# Fitting an antibody to the helical face of an AsnC family regulator

How does an antibody grip a surface where small hydrophobic side chains lie among charged and polar ones? That was the problem posed by our target, an AsnC family transcriptional regulator from Actinomycetota. Covering nonpolar surface is generally favorable, but polar groups stripped of their water need new partners.

The target sequence: MSVHSYVLVQCAVGQAAAVAETVRALPGVIKAETVTGPYDVIVEVEAGTIDELGRLIIGQLQQVPGITNNVTCPVVRL

The starting antibody Fv: VH: EVTLKESGPALVKPTQTLTLTCTFSGFSLSTTGVFVGWIRQPPGKALEWLANIYSADAKFYNPSLKNRLTISKDTSKNQVVLTMTNMDPVDTATYYCARGYKDRIVVWGQGTMVTVSS VL: DIQMTQSPSSLSASVGDRVTITCLASESVGNLLAWYQQKPGKAPKLLIYAADKLQSGVPSRFSGSGSGTDYTLTISSLQPEDFATYYCQQRVSLPWTFGGGTKVEIK

The predicted pose of the binder on its target:
């Protein structure tokens, strides 16, 4: 069973399009869209486990230039 | 046909800066998801990843070498340049550039041997 | 950093043998694992990506398996052109790290 998550990303001024393009290139990323509101990019990611998801986010996504903050929102089934 | 070729000096003295150029053809570094990376291999030893540059100009570096590495691209010349400062004899290796896409590195250059010695 | 430990470091085998090479990751890498073949004086060649997916143009005698931390490259019937060094690589976390290699030699 895989773990799905959304990641809400804030970007430096003018960087949202570049961040979205870079994030789409990363492994495990299903989708990345520029949005309006308190966040600039919404990312959908998938990994085999929650720990693998954390390593993708910390080890790759957070290394993308132009990101100022991010929040990980794992998908739950209620 | 995708090809990449590394160029630069074969000999470098300790403390000098190494500049390597990767010239490629058969693809554009303006395509989303495409990257060019640098990997080195000391004689008889394992491969070590150095840096990647993506179409959106995002740059990623091996943290152990981050202070010494700079990667840049010139999309109009189909070139990627790696600069590595303060060279040491332990940096003697074959240096490869390679083209990748998302989750894989698919095409490698033939490599260029760089010897660092007094 | 995620350490990739390959075993064995070398092996001797005959043409036609089934060869198994293992790669152990210090942390879970999921399906973000690749296998490369390298012949002396040549650049590495991609064999397997996403742990078990065969790269285009690679013979079907090569297969990859595993998940989590334990991964295996299998050559079902070794051919003369398969004598080389094999490397695994993880790409889940920077820095992307390679295993130390497994040299496959003629017995």
């Amino acid at each position: 069973m895989s773990v799905h998550s959304y990641v809400l990303v804030q970007c430096a001024v003018g960087q949202a399009a570049a961040v979205a393009e870079t994030v789409r290139a990363l492994p495990g990323v299903i989708k990345a869209e520029t949005v309006t509101g308190p966040y600039d990019v919404i990312v959908e990611v998938e990994a085999g486990t929650i720990d693998e998801l954390g390593r993708l986010i910390i080890g790759q996504l957070q290394q993308v230039p132009g990101i100022t903050n991010n929040v990980t929102c794992p998908v739950v089934r209620l | 046909e995708v090809t990449l070729k590394e160029s630069g000096p074969a000999l470098v003295k300790p403390t000098q800066t190494l500049t390597l150029t990767c010239t490629f053809s058969g693809f554009s570094l303006s395509t989303t998801g495409v990257f060019v990376g640098w990997i080195r291999q000391p004689p008889g030893k394992a491969l070590e990843w150095l840096a990647n540059i993506y179409s959106a100009d995002a740059k990623f570096y091996n943290p152990s070498l981050k202070n010494r590495l700079t990667i840049s691209k010139d999309t109009s010349k189909n070139q990627v340049v790696l600069t590595m400062t303060n060279m040491d004899p332990v940096d003697t290796a074959t240096y490869y550039c390679a083209r990748g896409y998302k989750d894989r590195i698919v095409v490698w250059g033939q490599g260029t041997m760089v010897t660092v010695s007094s | 950093d995620i350490q990739m430990t390959q075993s064995p470091s070398s092996l001797s085998a005959s043409v036609g043998d089934r060869v198994t090479i293992t790669c152990l990751a210090s942390e879970s890498v999921g399906n973000l694992l690749a296998w490369y073949q390298q012949k002396p004086g040549k650049a590495p060649k991609l064999l397997i990506y996403a742990a078990d997916k065969l790269q285009s143009g690679v013979p079907s005698r090569f297969s990859g398996s595993g998940s989590g931390t334990d991964y295996t490259l299998t050559i079902s019937s070794l051919q003369p052109e398969d004598f080389a060094t094999y490397y695994c690589q993880q790409r889940v976390s920077l820095p992307w790290t390679f295993g130390g290699g497994t040299k496959v030699e003629i017995k």

We ranked a series of variants, each against the best design so far, which I'll call the reference. All the structures and binding effects I describe were predicted by computation, and none was measured. Numbering runs sequentially along each chain rather than by an antibody scheme. Residues labelled heavy or light are the antibody's, and the rest are the target's.

## Heavy p.Lys102Trp

We began in CDR-H3, where heavy Lys102 rested against the target's Ala25. If p.Lys102Trp was made, binding was predicted to be far poorer. No reliable bound arrangement emerged, so I can only suggest that the rigid indole failed to fit where a flexible lysine had. The starting design remained the reference.

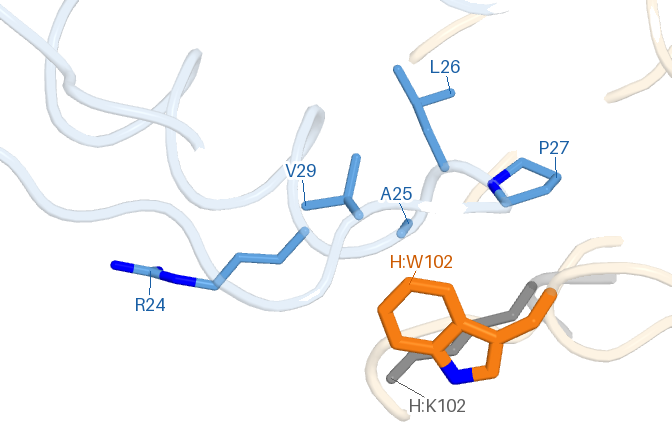
Heavy p.Lys102Trp, with the old side chain in gray, the new one in orange, and target residues including Arg24, Ala25 and Val29 in blue. In every panel, a dashed line is a polar contact in that particular model; the description keeps to bonds found in a majority of the models.

## Heavy p.Ala58Ile

In CDR-H2, heavy Ala58 touched Thr22. The p.Ala58Ile mutant was expected to bind far more avidly than the reference. Isoleucine kept Thr22 and also reached Ala18, Val19, Val64 and Pro65, while several contacts shifted elsewhere. The larger, branched side chain probably filled a hydrophobic patch between helix and loop that a methyl group had left open. We carried it forward.

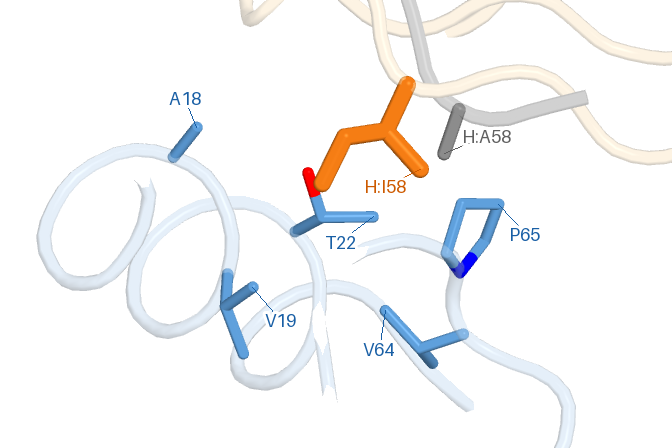
Heavy p.Ala58Ile with target Ala18, Val19, Thr22, Val64 and Pro65.

## Light p.Val92Glu

Over in CDR-L3, light Val92 lay against Arg55 and Leu56, with its backbone hydrogen-bonded to Gln60. The p.Val92Glu variant lost a great deal of predicted affinity and was set aside. It could not be placed on the target with confidence. You might have expected a salt bridge to Arg55, but burying a carboxylate beside Leu56 may have cost too much.

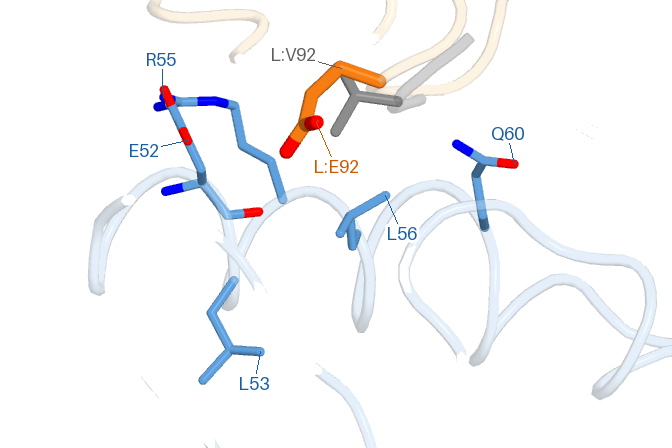
Light p.Val92Glu with target Glu52, Arg55, Leu56 and Gln60.

## Light p.Arg91Tyr

Next door, light Arg91 contacted Pro27 and made a backbone hydrogen bond to Gln60. The modelled complex with p.Arg91Tyr held together less tightly than the reference, which we kept. The backbone bond survived, though the Pro27 contact did not. Light Trp96 also stopped packing against Gln60, and heavy Lys102 lost hydrogen bonds to the backbones of Arg24 and Val29. Perhaps the stiff ring unsettled its neighbors.

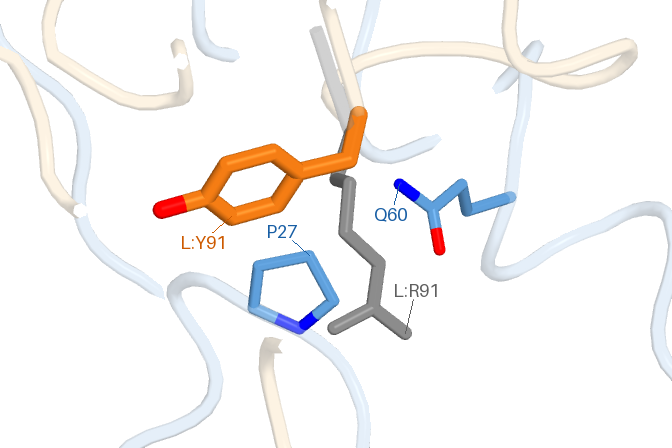
Light p.Arg91Tyr with target Pro27 and Gln60.

## Light p.Leu94Lys

Light Leu94, also in CDR-L3, leaned on Gln63 and shared a backbone-to-backbone hydrogen bond with Gly59. By prediction, p.Leu94Lys likely made the antibody a much looser binder, so leucine stayed. There was no trustworthy structure to inspect, but a charged amine was plausibly a poor replacement for a compact nonpolar contact.

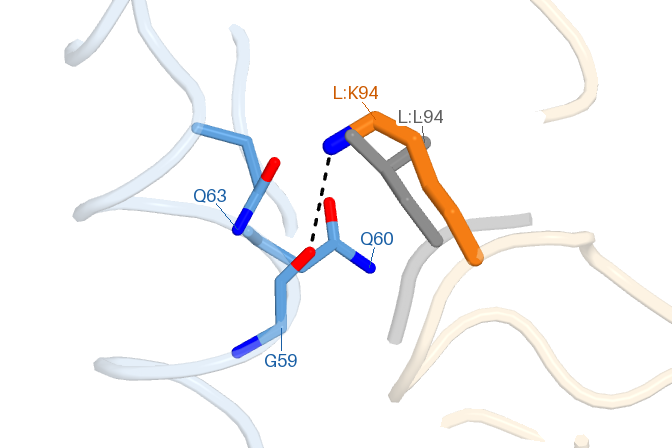
Light p.Leu94Lys with target Gly59, Gln60 and Gln63.

## Light p.Arg91Leu

We returned to light Arg91, with its Pro27 contact and backbone bond to Gln60. Per the model, p.Arg91Leu probably enhanced recognition of the target, and this variant became the reference. Like tyrosine, leucine kept the backbone bond and gave up Pro27, so that loss could not explain their difference. Here, though, light Trp96 gained a hydrogen bond to Gln60. A smaller, uncharged side chain may have let the loop settle better around that glutamine.

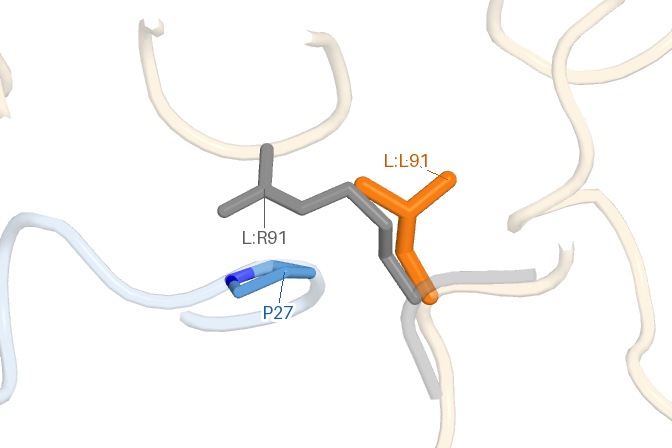
Light p.Arg91Leu with target Pro27.

## Heavy p.Lys102Ser

At this point heavy Lys102 touched Ala25 and hydrogen-bonded to the backbone of Val29. With p.Lys102Ser, computed binding was likely to be poorer, and we retained lysine. Serine offered only a backbone-to-backbone bond with Ala25, presumably being too short to reproduce lysine's contacts.

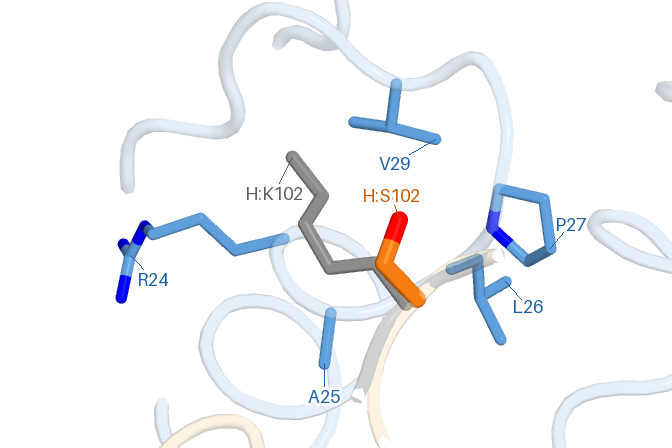
Heavy p.Lys102Ser with target Arg24, Ala25 and Val29.

## Light p.Ser93Trp

Light Ser93 in CDR-L3 only grazed Arg55, Gly59 and Gln60. The p.Ser93Trp mutant was predicted to bind much less avidly than the reference and was dropped. No convincing complex formed. Slight contact need not mean spare room: tryptophan may have displaced a loop whose backbone lay close to the target.

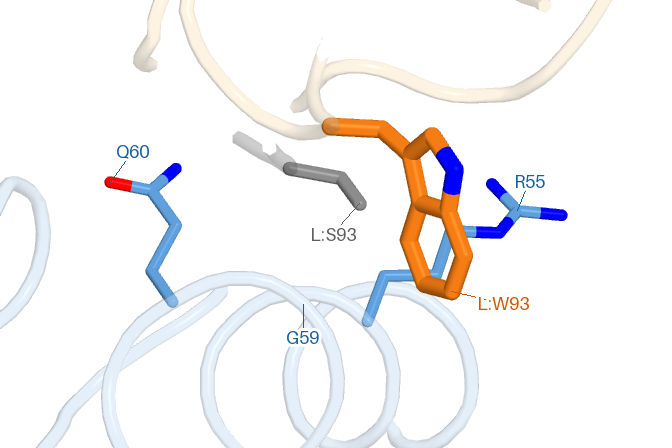
Light p.Ser93Trp with target Arg55, Gly59 and Gln60.

## Light p.Leu94Tyr

Light Leu94 still met Gln63 and bonded to the Gly59 backbone. The p.Leu94Tyr variant suffered a large loss of predicted affinity, leaving the reference unchanged. Tyrosine preserved the backbone bond but packed against Gln60 instead. Across the interface, heavy Ile58 lost Ala18 and Val19, and heavy Tyr54 lost Thr22. My reading is that the ring levered the heavy chain away from its patch.

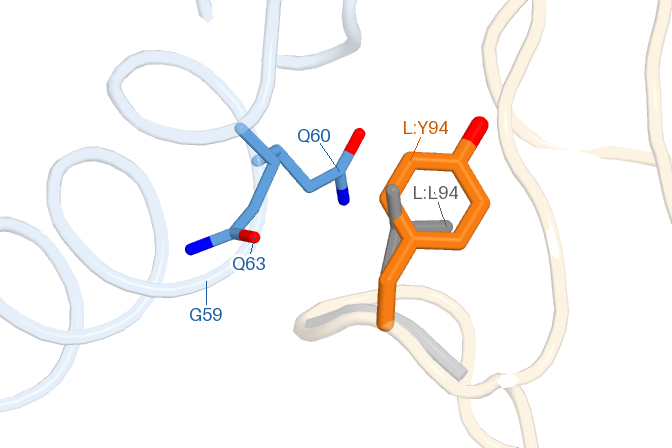
Light p.Leu94Tyr with target Gly59, Gln60 and Gln63.

## Heavy p.Ala56His / light p.Gly30Thr

Heavy Ala56 in CDR-H2 sat against Ala18 and Glu21, while light Gly30 in CDR-L1 bonded through its backbone to Glu52. The complex carrying both substitutions was computed to be far less tight than the reference, and we kept neither. Its geometry was uncertain. Either larger side chain could have crowded the target, and this pairing could not tell us which.

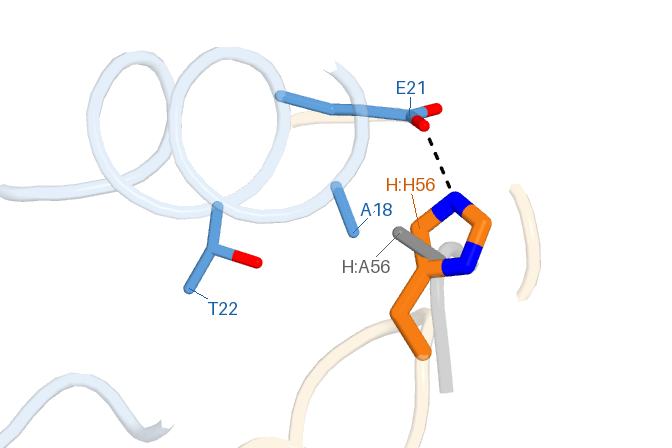
Heavy p.Ala56His with target Ala18, Glu21 and Thr22.

## Heavy p.Ser55Pro / p.Phe60Leu

Within CDR-H2, heavy Ser55 hydrogen-bonded to Glu21, and heavy Phe60 covered Thr22, Gln63, Val64 and Pro65. In the prediction, p.Ser55Pro / p.Phe60Leu likely made the antibody a tighter binder, and both joined the reference.

Both new side chains merely brushed the target. The gains lay elsewhere: heavy Ala56 formed a backbone hydrogen bond to Glu21, heavy Asp103 met Pro27, and light Leu94 met Gln60. Proline may have stiffened the loop, or leucine may have allowed a closer approach, but neither could take the credit alone.

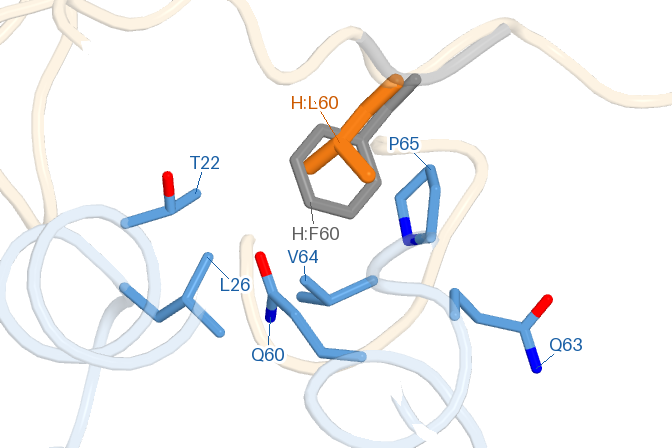
Heavy p.Phe60Leu with target Thr22, Leu26, Gln63, Val64 and Pro65.

## Light p.Val92Leu

Recall that light Val92 contacted Arg55 and Leu56 and bonded through its backbone to Gln60. Per the model, p.Val92Leu probably left recognition intact. Leucine made the same contacts, suggesting that nonpolar character mattered more here than exact shape. With no clear gain, valine stayed.

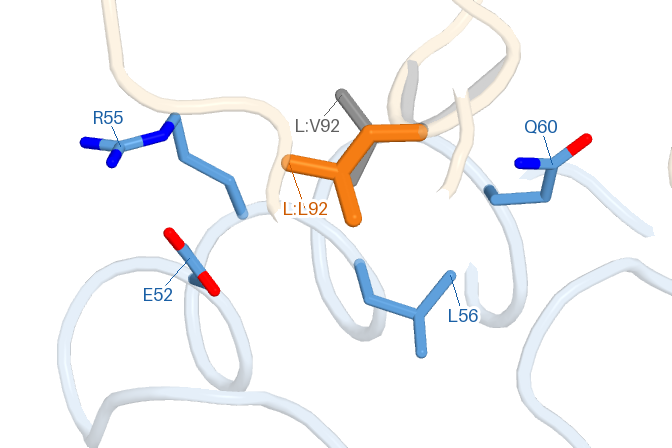
Light p.Val92Leu with target Arg55, Leu56 and Gln60.

## Heavy p.Pro55Ser / light p.Leu94Asp

Heavy Pro55 scarcely reached Glu21, while light Leu94 lay against Gln60 and Gln63 and bonded to the Gly59 backbone. If both substitutions were made, binding was expected to be far poorer, so the reference stood.

Serine recovered its hydrogen bond to Glu21, but heavy Ala56 lost its own, and light Ser28 lost one to Arg55. Aspartate kept Gly59 and Gln63 but let go of Gln60. Given the earlier results at light Leu94, I suspect the aspartate, although its effect was not isolated.

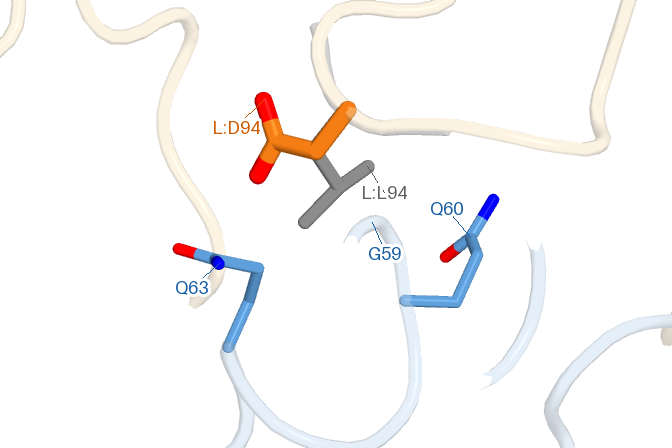
Light p.Leu94Asp with target Gly59, Gln60 and Gln63.

## Heavy p.Lys102Phe / light p.Ser93Thr

Heavy Lys102 rested on Ala25, and light Ser93 skimmed Arg55, Gly59 and Gln60. The double mutant was predicted to bind far less avidly than the reference and was not retained. The antibody had moved: phenylalanine now contacted Gln15, Ala18, Val19, Pro65 and Gly66, and threonine lay near Val13. Those new contacts probably reflected disruption of the original fit, by either substitution or both.

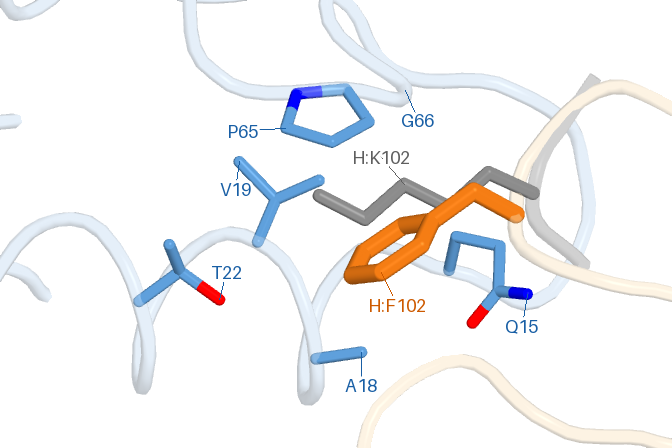
Heavy p.Lys102Phe, with the old binder laid onto the new pose, beside target Gln15, Ala18, Val19, Pro65 and Gly66.

## Light p.Trp96Leu

Light Trp96 in CDR-L3 packed against Pro27 and Gln60 and hydrogen-bonded to the latter. The p.Trp96Leu variant lost predicted affinity, so tryptophan stayed. Leucine hardly reached Gln60, and the contacts gained earlier by heavy Ala56, heavy Asp103 and light Leu94 disappeared. The indole apparently supplied both breadth and a hydrogen-bond donor, which leucine could not replace.

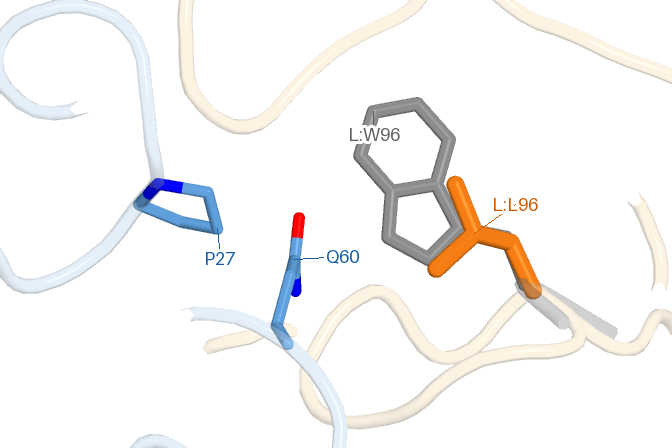
Light p.Trp96Leu with target Pro27 and Gln60.

## Heavy p.Ile58Pro

Heavy Ile58 spanned Ala18, Val19, Thr22, Val64 and Pro65. The modelled complex with p.Ile58Pro was less tight than the reference, and we kept isoleucine. Proline reached only Ala18 and Thr22, and heavy Ala56 lost its backbone bond to Glu21. Like alanine, proline probably left part of the hydrophobic patch uncovered.

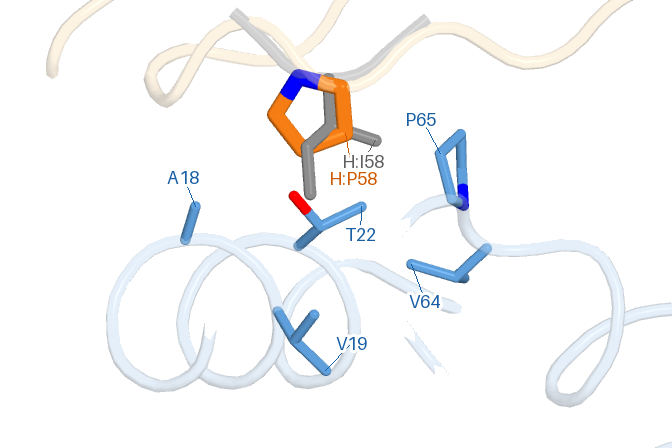
Heavy p.Ile58Pro with target Ala18, Val19, Thr22, Val64 and Pro65.

## Light p.Ser28Asp

In CDR-L1, light Ser28 touched Glu52 and hydrogen-bonded to Arg55 through both backbone and side chain. By computation, p.Ser28Asp likely made the antibody a looser binder, so serine stayed. Aspartate hydrogen-bonded to Thr49 but lay against Asp51 and close to Glu52, while light Gly30 lost its bond to Glu52. Repulsion among the carboxylates was the likely cause.

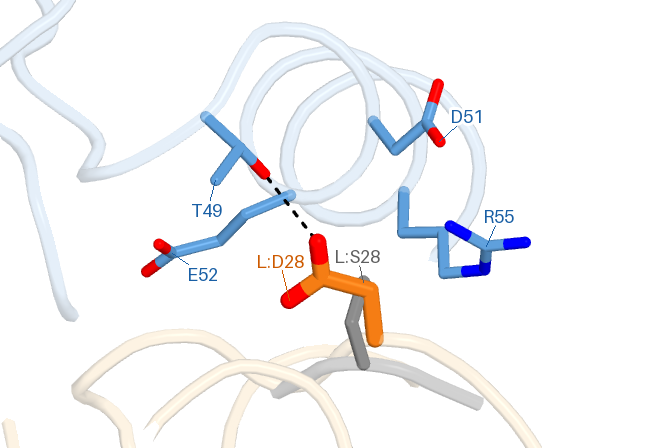
Light p.Ser28Asp with target Thr49, Asp51, Glu52 and Arg55.

## Heavy p.Ser55Pro / p.Ala58Ile / p.Phe60Leu with light p.Arg91Leu

This combination was the best of the series. Its predicted binding ranked far above that of the start, and its interface was modelled with confidence.

The final sequence: VH: EVTLKESGPALVKPTQTLTLTCTFSGFSLSTTGVFVGWIRQPPGKALEWLANIYPADIKLYNPSLKNRLTISKDTSKNQVVLTMTNMDPVDTATYYCARGYKDRIVVWGQGTMVTVSS VL: DIQMTQSPSSLSASVGDRVTITCLASESVGNLLAWYQQKPGKAPKLLIYAADKLQSGVPSRFSGSGSGTDYTLTISSLQPEDFATYYCQQLVSLPWTFGGGTKVEIK

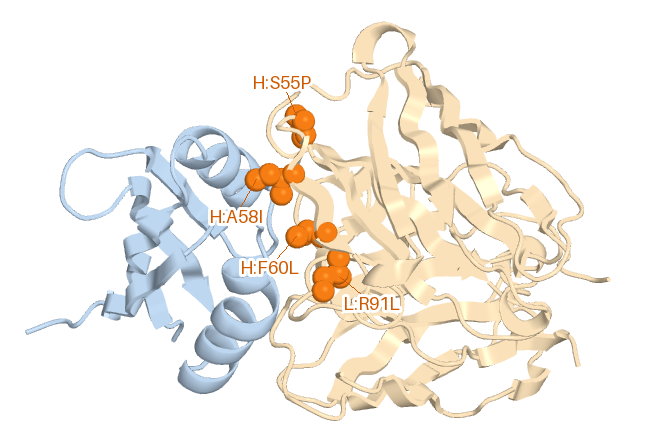
The whole final complex, with the target in pale blue, the antibody in pale orange, and side chains that differ from the start as orange spheres.

So what did this target want? On the heavy chain, the predictions favored a branched hydrophobic residue at position 58, with isoleucine spanning from Ala18 and Val19 to Val64 and Pro65. At heavy 102, beside Ala25, they preferred long, flexible lysine to serine or tryptophan. Heavy Pro55 and heavy Leu60 were favored as a pair.

On the light chain, they favored a CDR-L3 whose backbone bonded to Gly59 and Gln60. That meant leucines at light 91 and 94, valine or leucine at light 92, a small serine at light 93, and tryptophan at light 96 for both packing and hydrogen bonding. Neutral light Ser28 suited the charged edge around Glu52 and Arg55, where light Glu27 made a salt bridge.

The predictions argued against acidic side chains at light 28 and 92, charge at light 94, and large aromatic rings at light 91, 93 and 94. They favored added bulk where a nonpolar patch lay open, and modest, uncharged side chains where the backbones already came close.